# Mutating a nanobody against YoeB

Our target is the putative mRNA interferase YoeB from Bacteroidota: MGKYSVELVGTSKEDLQKIHKSGNKAIIKKIEALFLELSEHPQTGTGKPERLKNLPDMWSRRLDKKNRLLYTISEDLVVVYVVSLQGHYDDK

Our starting nanobody, numbered sequentially along the chain, is: QVQLQESGGGLVQPGGSLRLSCAASGTNSRLDYAGWYRQAPGKERELVASIMVLDIAEYAESVEGRFTISRDNVKNTLYLQMNSLKPEDTAMYYCRDEYSDSWGQGTQVTVSS

In silico complex, binder last:
Amino acid sequence: MGKYSVELVGTSKEDLQKIHKSGNKAIIKKIEALFLELSEHPQTGTGKPERLKNLPDMWSRRLDKKNRLLYTISEDLVVVYVVSLQGHYDDK
Amino acid sequence: QVQLQESGGGLVQPGGSLRLSCAASGTNSRLDYAGWYRQAPGKERELVASIMVLDIAEYAESVEGRFTISRDNVKNTLYLQMNSLKPEDTAMYYCRDEYSDSWGQGTQVTVSS
Repeated sequence: MGKYSVELVGTSKEDLQKIHKSGNKAIIKKIEALFLELSEHPQTGTGKPERLKNLPDMWSRRLDKKNRLLYTISEDLVVVYVVSLQGHYDDK
Repeated sequence: QVQLQESGGGLVQPGGSLRLSCAASGTNSRLDYAGWYRQAPGKERELVASIMVLDIAEYAESVEGRFTISRDNVKNTLYLQMNSLKPEDTAMYYCRDEYSDSWGQGTQVTVSS
């Protein structure tokens, strides 16, 4: 893991448990790679990192066509907070 | 490539305990997404326990509450603590690195009176 601690908040732990239990190895491997990227360079990498318009400190990464990983970055605490893994965010 | 070596198997009485270890070495050995599988004679290899990022673990229904998967990132080692062992747990146990699809050679667990 890199310099940022990655912490599960919101629904993210339950979301991860459901994904793990599903046995979908492809999405699990992608999540593992994304968590490493978040720990090292949370603003860049795979899954089209982007800020959400209506939640200015919230970031998104694509997991697949239906699912997103949502997270926030605390530069002061050097922590990435993963909030959700299965939510869609609609731009309003 | 990742090389995996299991240890800790043996003969144990019903109700007993064993702790299996799987040491990983070689290029890109991380055990970030890894699991324990078992195969009894005449049966297909089945997943026993799996662990992923931030120690999120899942277990086969037949072992839940009795087995615990864990890892030590300093030693680069995966563990399976097996308690309340039953004769039906008798099998060859294999460690797998799910990232690289690498397997160990296995360690035999025999639960017999």

All structures, and all gains, losses or ties in binding, are computed rather than measured.

## Asp32→Trp

We begin in the nanobody's CDR1, where Asp32 lies near another negative charge, the target's Glu32. Replacing it with tryptophan is predicted to impair binding severely. The mutant cannot be placed reliably on the target; perhaps the bulky ring costs more than removing the repulsion saves. The starting design remains our baseline.

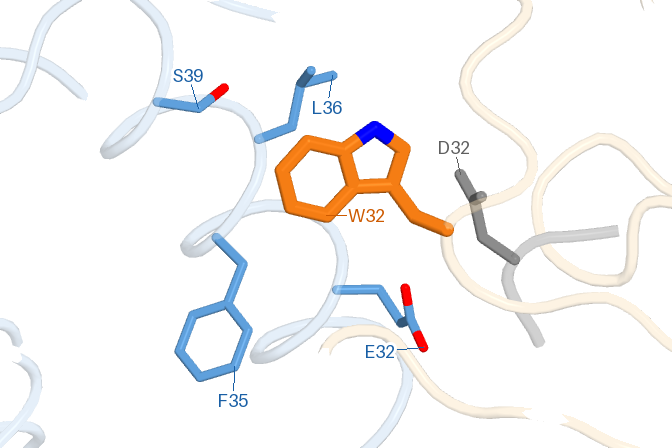
Asp32→Trp, with the old side chain gray, the new one orange, and target residues Glu32, Phe35, Leu36 and Ser39 blue. Only one of the repeated predictions is pictured each time, with dashes for its possible hydrogen bonds; the text goes by what most predictions agree on, which may be fewer bonds.

## Met52→Leu/Glu58→Thr

In CDR2, Met52 touches the target's His20 and Ile28, and Glu58 touches its His20 and Lys21. With both mutated, predicted affinity increases, and we have a new baseline.

The nanobody shifts: Leu52 meets the target's Leu16 and Glu32, and Thr58 its Leu16 and Gln17. Binder residues Tyr33 and Tyr37 gain hydrogen bonds to target His20, and the repulsion at Asp32 disappears. The rearrangement may explain the gain, but we cannot credit either mutation alone.

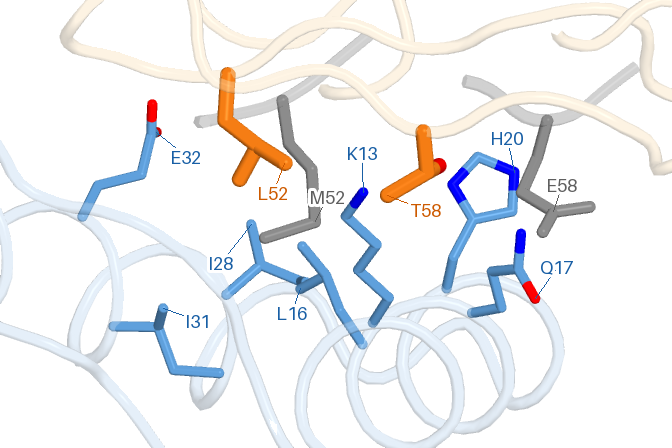
Met52→Leu/Glu58→Thr, with target residues including Leu16, Gln17, His20, Ile28 and Glu32.

## Asp101→Phe

In this baseline, Asp101 of CDR3 forms a salt bridge with the target's Lys25. With phenylalanine there, predicted affinity decreases sharply, so we keep aspartate. No dependable pose emerges, plausibly because an uncharged ring cannot replace the ion pair.

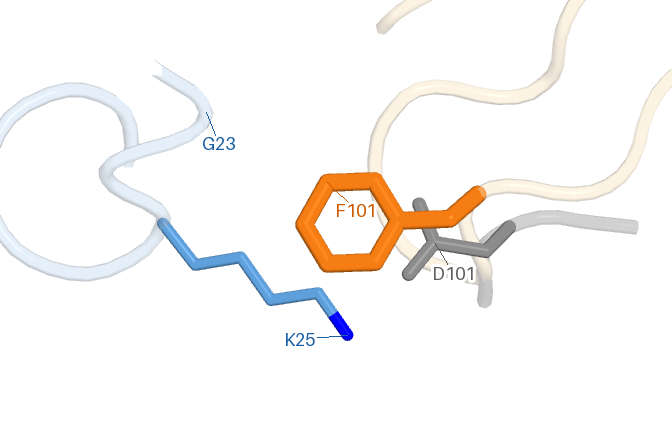
Asp101→Phe beside target Gly23 and Lys25.

## Leu54→Phe

Leu54, in CDR2, rests against a hydrophobic patch formed by the target's Val6, Phe35 and Leu36. Phenylalanine is predicted to impair binding greatly, and leucine stays. The ring contacts Val6, Leu8 and Phe35 on the target, but the nanobody moves, and its Tyr33 and Tyr37 lose their hydrogen bonds to His20. Being hydrophobic is apparently not enough here.

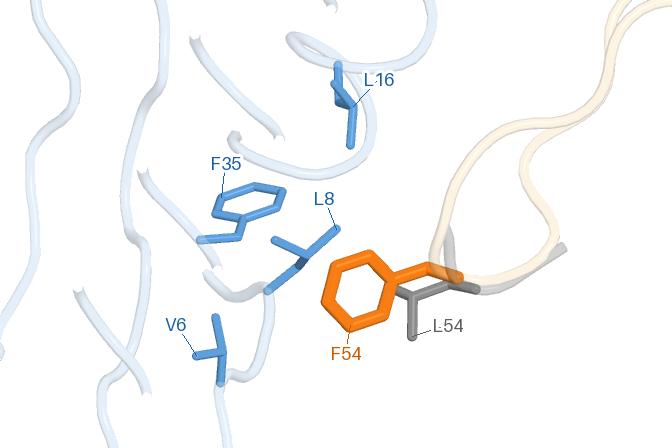
Leu54→Phe with target Val6, Leu8, Leu16 and Phe35, the old binder laid onto the new pose.

## Thr58→Leu

Now take Thr58, which touches the target's Leu16 and Gln17. Leucine is predicted to improve binding, and we carry it forward. It keeps both contacts and also reaches target Lys13. A longer nonpolar side chain probably covers this helix better, since even lysine and glutamine offer hydrocarbon stretches to lean against.

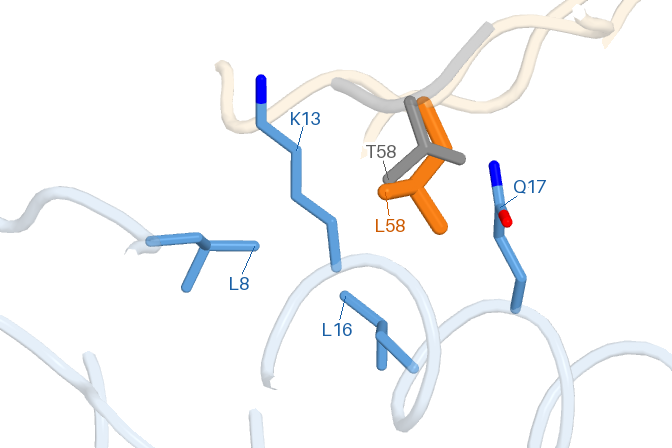
Thr58→Leu among target Leu8, Lys13, Leu16 and Gln17.

## Asn28→Asp

Asn28 in CDR1 makes no consistent contact with the target. Changing it to aspartate leaves predicted affinity about the same, and the baseline stands. Aspartate finds no lasting partner either, so the added charge is presumably too distant to matter.

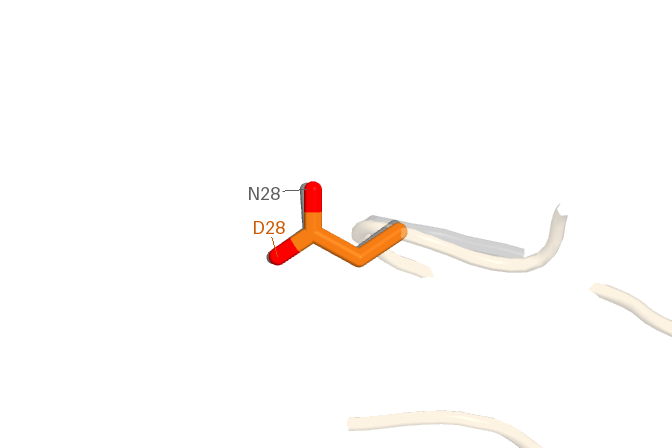
Asn28→Asp, with no target residue close enough to draw.

## Tyr33→Phe/Leu54→Glu

Tyr33 in CDR1 hydrogen-bonds to the target's His20 and lies against both His20 and Ile28, while Leu54 occupies the hydrophobic patch. Mutating the pair brings a large decrease in predicted affinity, and we keep neither change.

The mutant's placement is uncertain. Phenylalanine lacks the hydrogen-bonding hydroxyl, and glutamate brings a charge to a nonpolar surface; either or both could be responsible.

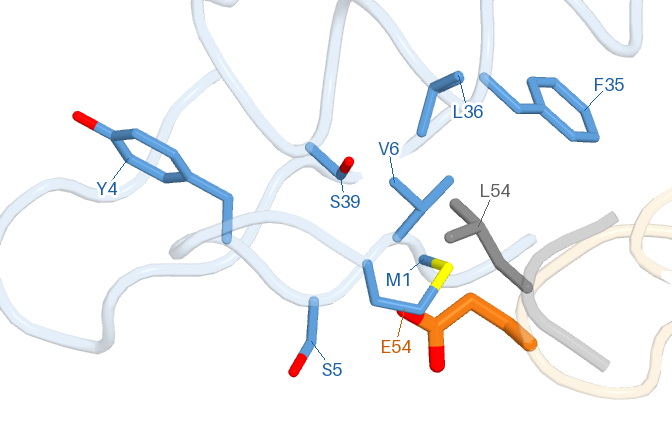
Leu54→Glu, with target residues including Val6, Phe35 and Leu36.

## Leu52→Met/Tyr99→Ser

Leu52 contacts the target's Leu16 and Glu32. Tyr99, in CDR3, lies along target Ile28 and Lys29 and hydrogen-bonds to Glu32. This double mutation is predicted to impair binding, so we set it aside.

Methionine keeps leucine's partners, whereas serine only grazes target Lys25. That points toward the missing tyrosine, although the two effects are not separated.

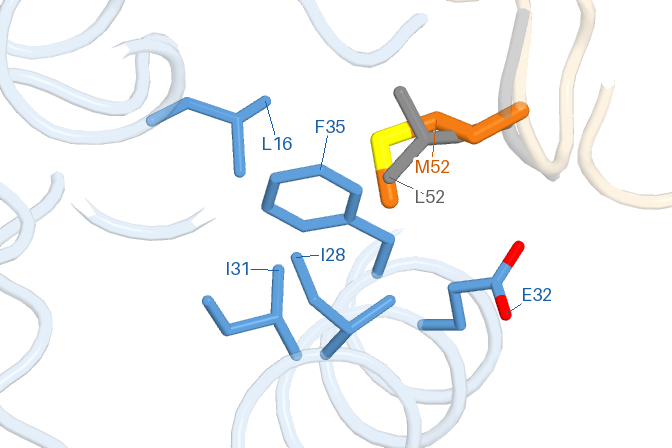
Leu52→Met near target Leu16, Ile28, Ile31, Glu32 and Phe35.

## Leu54→Phe with Leu58 present

We return to Leu54, still against target Val6, Phe35 and Leu36, and try phenylalanine in the baseline that carries Leu58. Predicted affinity decreases steeply, and the mutation is dropped.

The pose shifts, leaving the ring against the target's Met1, Ser5 and Val6. Both tyrosine hydrogen bonds to target His20 vanish again, suggesting that the ring is accommodated at the expense of other contacts.

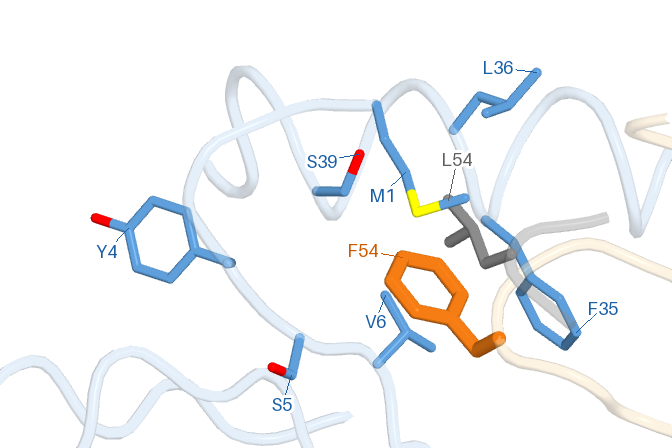
Leu54→Phe, with target residues including Met1, Ser5, Val6, Phe35 and Leu36.

## Tyr33→Gln

What about glutamine in place of Tyr33, the partner of target His20 and Ile28? The mutation is predicted to impair binding severely, so tyrosine remains. Gln33 hydrogen-bonds to the target's Glu32 instead, while the binder's Tyr37 and Glu98 lose their contacts with His20. A new hydrogen bond seems a poor exchange for what the tyrosine supports.

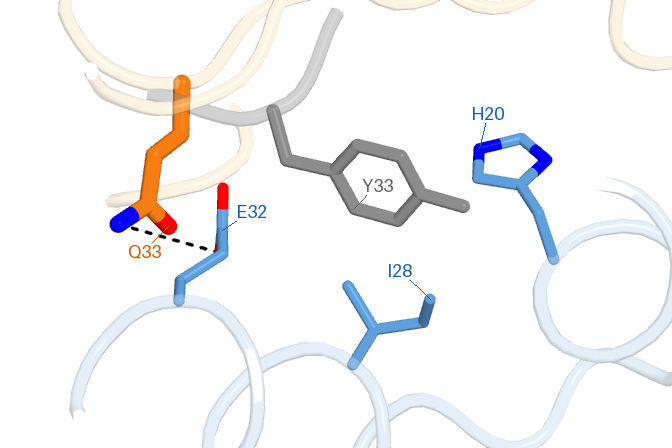
Tyr33→Gln with target His20, Ile28 and Glu32.

## Tyr33→Ser

Serine keeps a hydroxyl at position 33, without the ring that touches target His20 and Ile28. Predicted affinity decreases greatly, and the baseline holds. Ser33 only brushes the target's Glu32, and although the binder's Ser50 picks up a hydrogen bond to His20, Tyr37 loses its own. Serine is probably too short to do tyrosine's job.

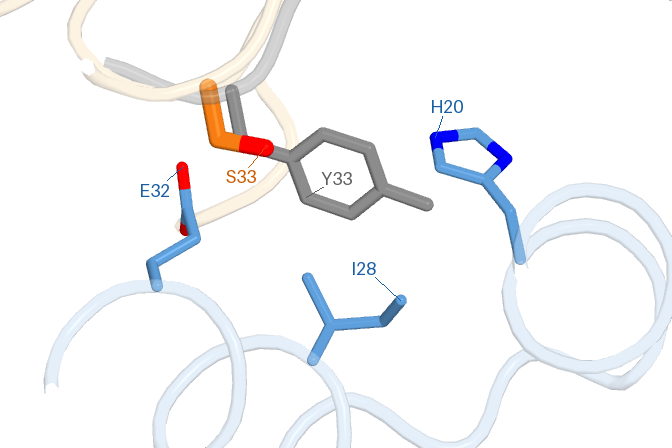
Tyr33→Ser beside target His20, Ile28 and Glu32.

## Leu54→His

Next, histidine replaces Leu54 at the target's Val6, Phe35 and Leu36. We see a large decrease in predicted affinity and retain leucine. There is no trustworthy pose to inspect, but a flat, polar ring is likely a poor match for this greasy surface.

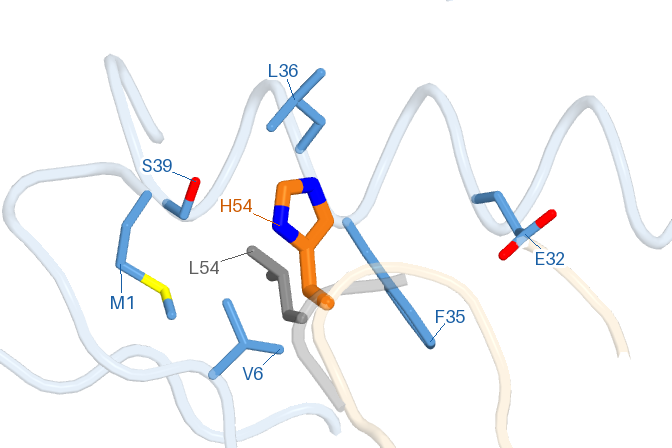
Leu54→His laid onto the earlier design's pose, with target residues including Val6, Phe35 and Leu36.

## Leu52→Phe

Leu52 sits against the target's Leu16 and Glu32. Phenylalanine here is predicted to improve binding, and this mutant becomes the baseline.

The ring keeps both partners and adds target Ile28. It probably fills the space between these helical residues more completely, outweighing a lost backbone hydrogen bond between binder Tyr59 and target Gln17.

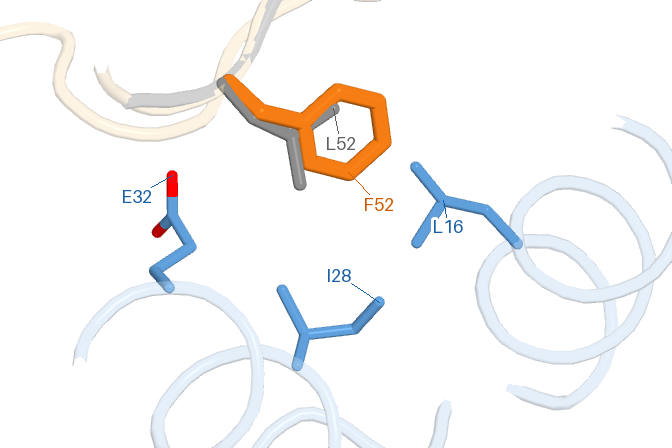
Leu52→Phe among target Leu16, Ile28 and Glu32.

## Tyr33→Ile

With Phe52 in place, Tyr33 still bonds to target His20 and touches Ile28. When it becomes isoleucine, predicted affinity decreases sharply, so we do not adopt it. Ile33 contacts the target's Ile28 and Glu32 but not His20, and binder Tyr99 loses its hydrogen bond to Glu32. Nonpolar contact alone appears insufficient.

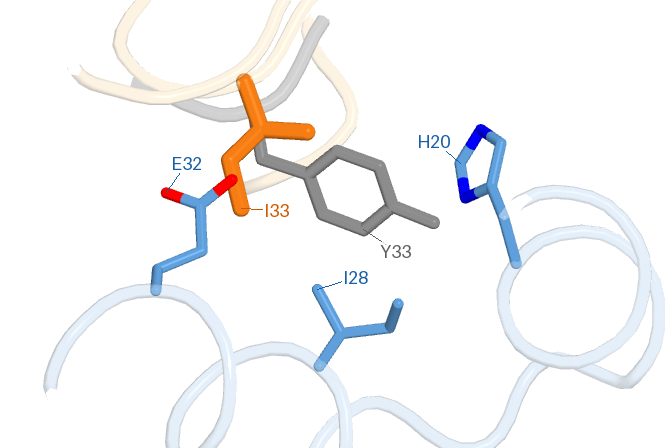
Tyr33→Ile near target His20, Ile28 and Glu32.

## Tyr33→Asp

Now the same tyrosine, next to target His20 and Ile28, becomes aspartate. This is predicted to impair binding greatly, and the baseline is unchanged. Asp33 ends up against the target's Glu32, where the like charges probably repel. In CDR3, Glu98 and Tyr99 also lose their hydrogen bonds to the target.

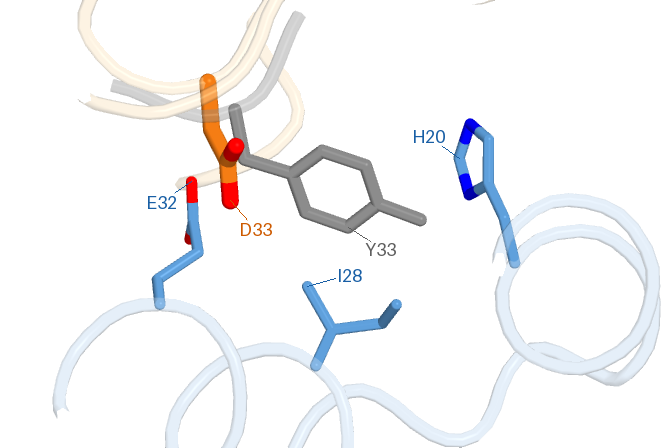
Tyr33→Asp with target His20, Ile28 and Glu32.

## Leu54→Phe with Phe52 present

Leu54 touches target Val6, Phe35 and Leu36 in this baseline too. Substituting phenylalanine causes a steep decrease in predicted affinity, so leucine stays.

Notice that the ring keeps those partners and adds the target's Met1 and Ser39, so its own contacts do not explain the result. The cost may lie next door, where binder Val53 loses its contact with Leu36 and its backbone hydrogen bond to Glu32.

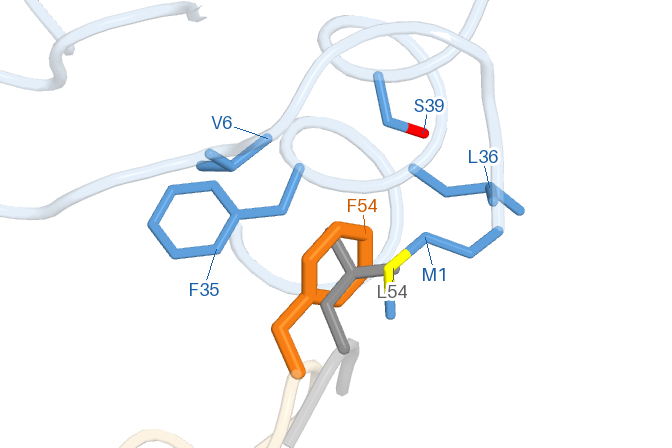
Leu54→Phe among target Met1, Val6, Phe35, Leu36 and Ser39.

## Leu58→Gln/Tyr99→Gln

Leu58 covers the target's Lys13, Leu16 and Gln17, while Tyr99 engages its Ile28, Lys29 and Glu32. Glutamine at both positions is predicted to impair binding severely, and neither is kept. The complex has no well-defined arrangement. Losing two packing surfaces is a plausible cause, though we cannot divide the blame.

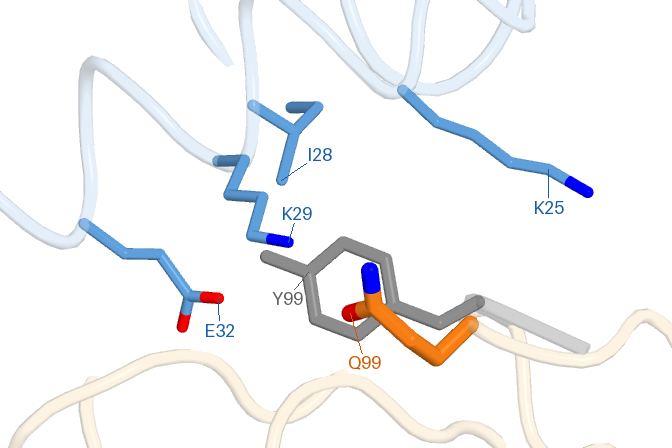
Tyr99→Gln laid onto the earlier design's pose, with target Lys25, Ile28, Lys29 and Glu32.

## The resulting design

The best design carries Met52→Phe/Glu58→Leu. Its predicted binding is far better than that of the starting nanobody, and its interface is modelled with confidence.

Its sequence is: QVQLQESGGGLVQPGGSLRLSCAASGTNSRLDYAGWYRQAPGKERELVASIFVLDIALYAESVEGRFTISRDNVKNTLYLQMNSLKPEDTAMYYCRDEYSDSWGQGTQVTVSS

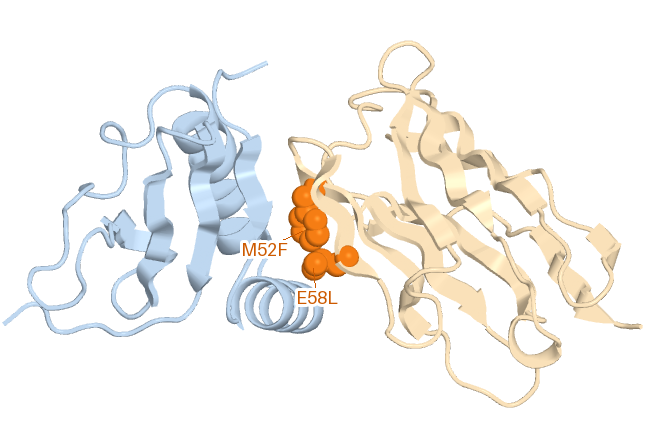
The whole final complex, with the target pale blue, the binder pale orange, and side chains that differ from the start as orange spheres.

So what does YoeB want from a binder? The predictions favor a hydrophobic CDR2 with side chains sized to each site. That means phenylalanine at 52 against target Leu16, Ile28 and Glu32; leucine at 58 along Lys13, Leu16 and Gln17; and leucine at 54 on Val6, Phe35 and Leu36. The binder's Val53 and Ile56, which we never mutate, complete the surface around target Phe35.

Around that core, they favor tyrosine at 33, offering both a ring and a hydrogen bond to target His20, and aspartate at 101, paired with target Lys25. The binder's Tyr99 also looks worth keeping for its packing and its bond to Glu32, though that evidence comes only from double mutants.

The predictions argue against tryptophan at 32, phenylalanine at 101, smaller nonaromatic residues at 33, and rings or, less certainly, a negative charge at 54. They favor added bulk where it extends the packing while leaving the hydrogen bonds to the target's His20 and Glu32 in place.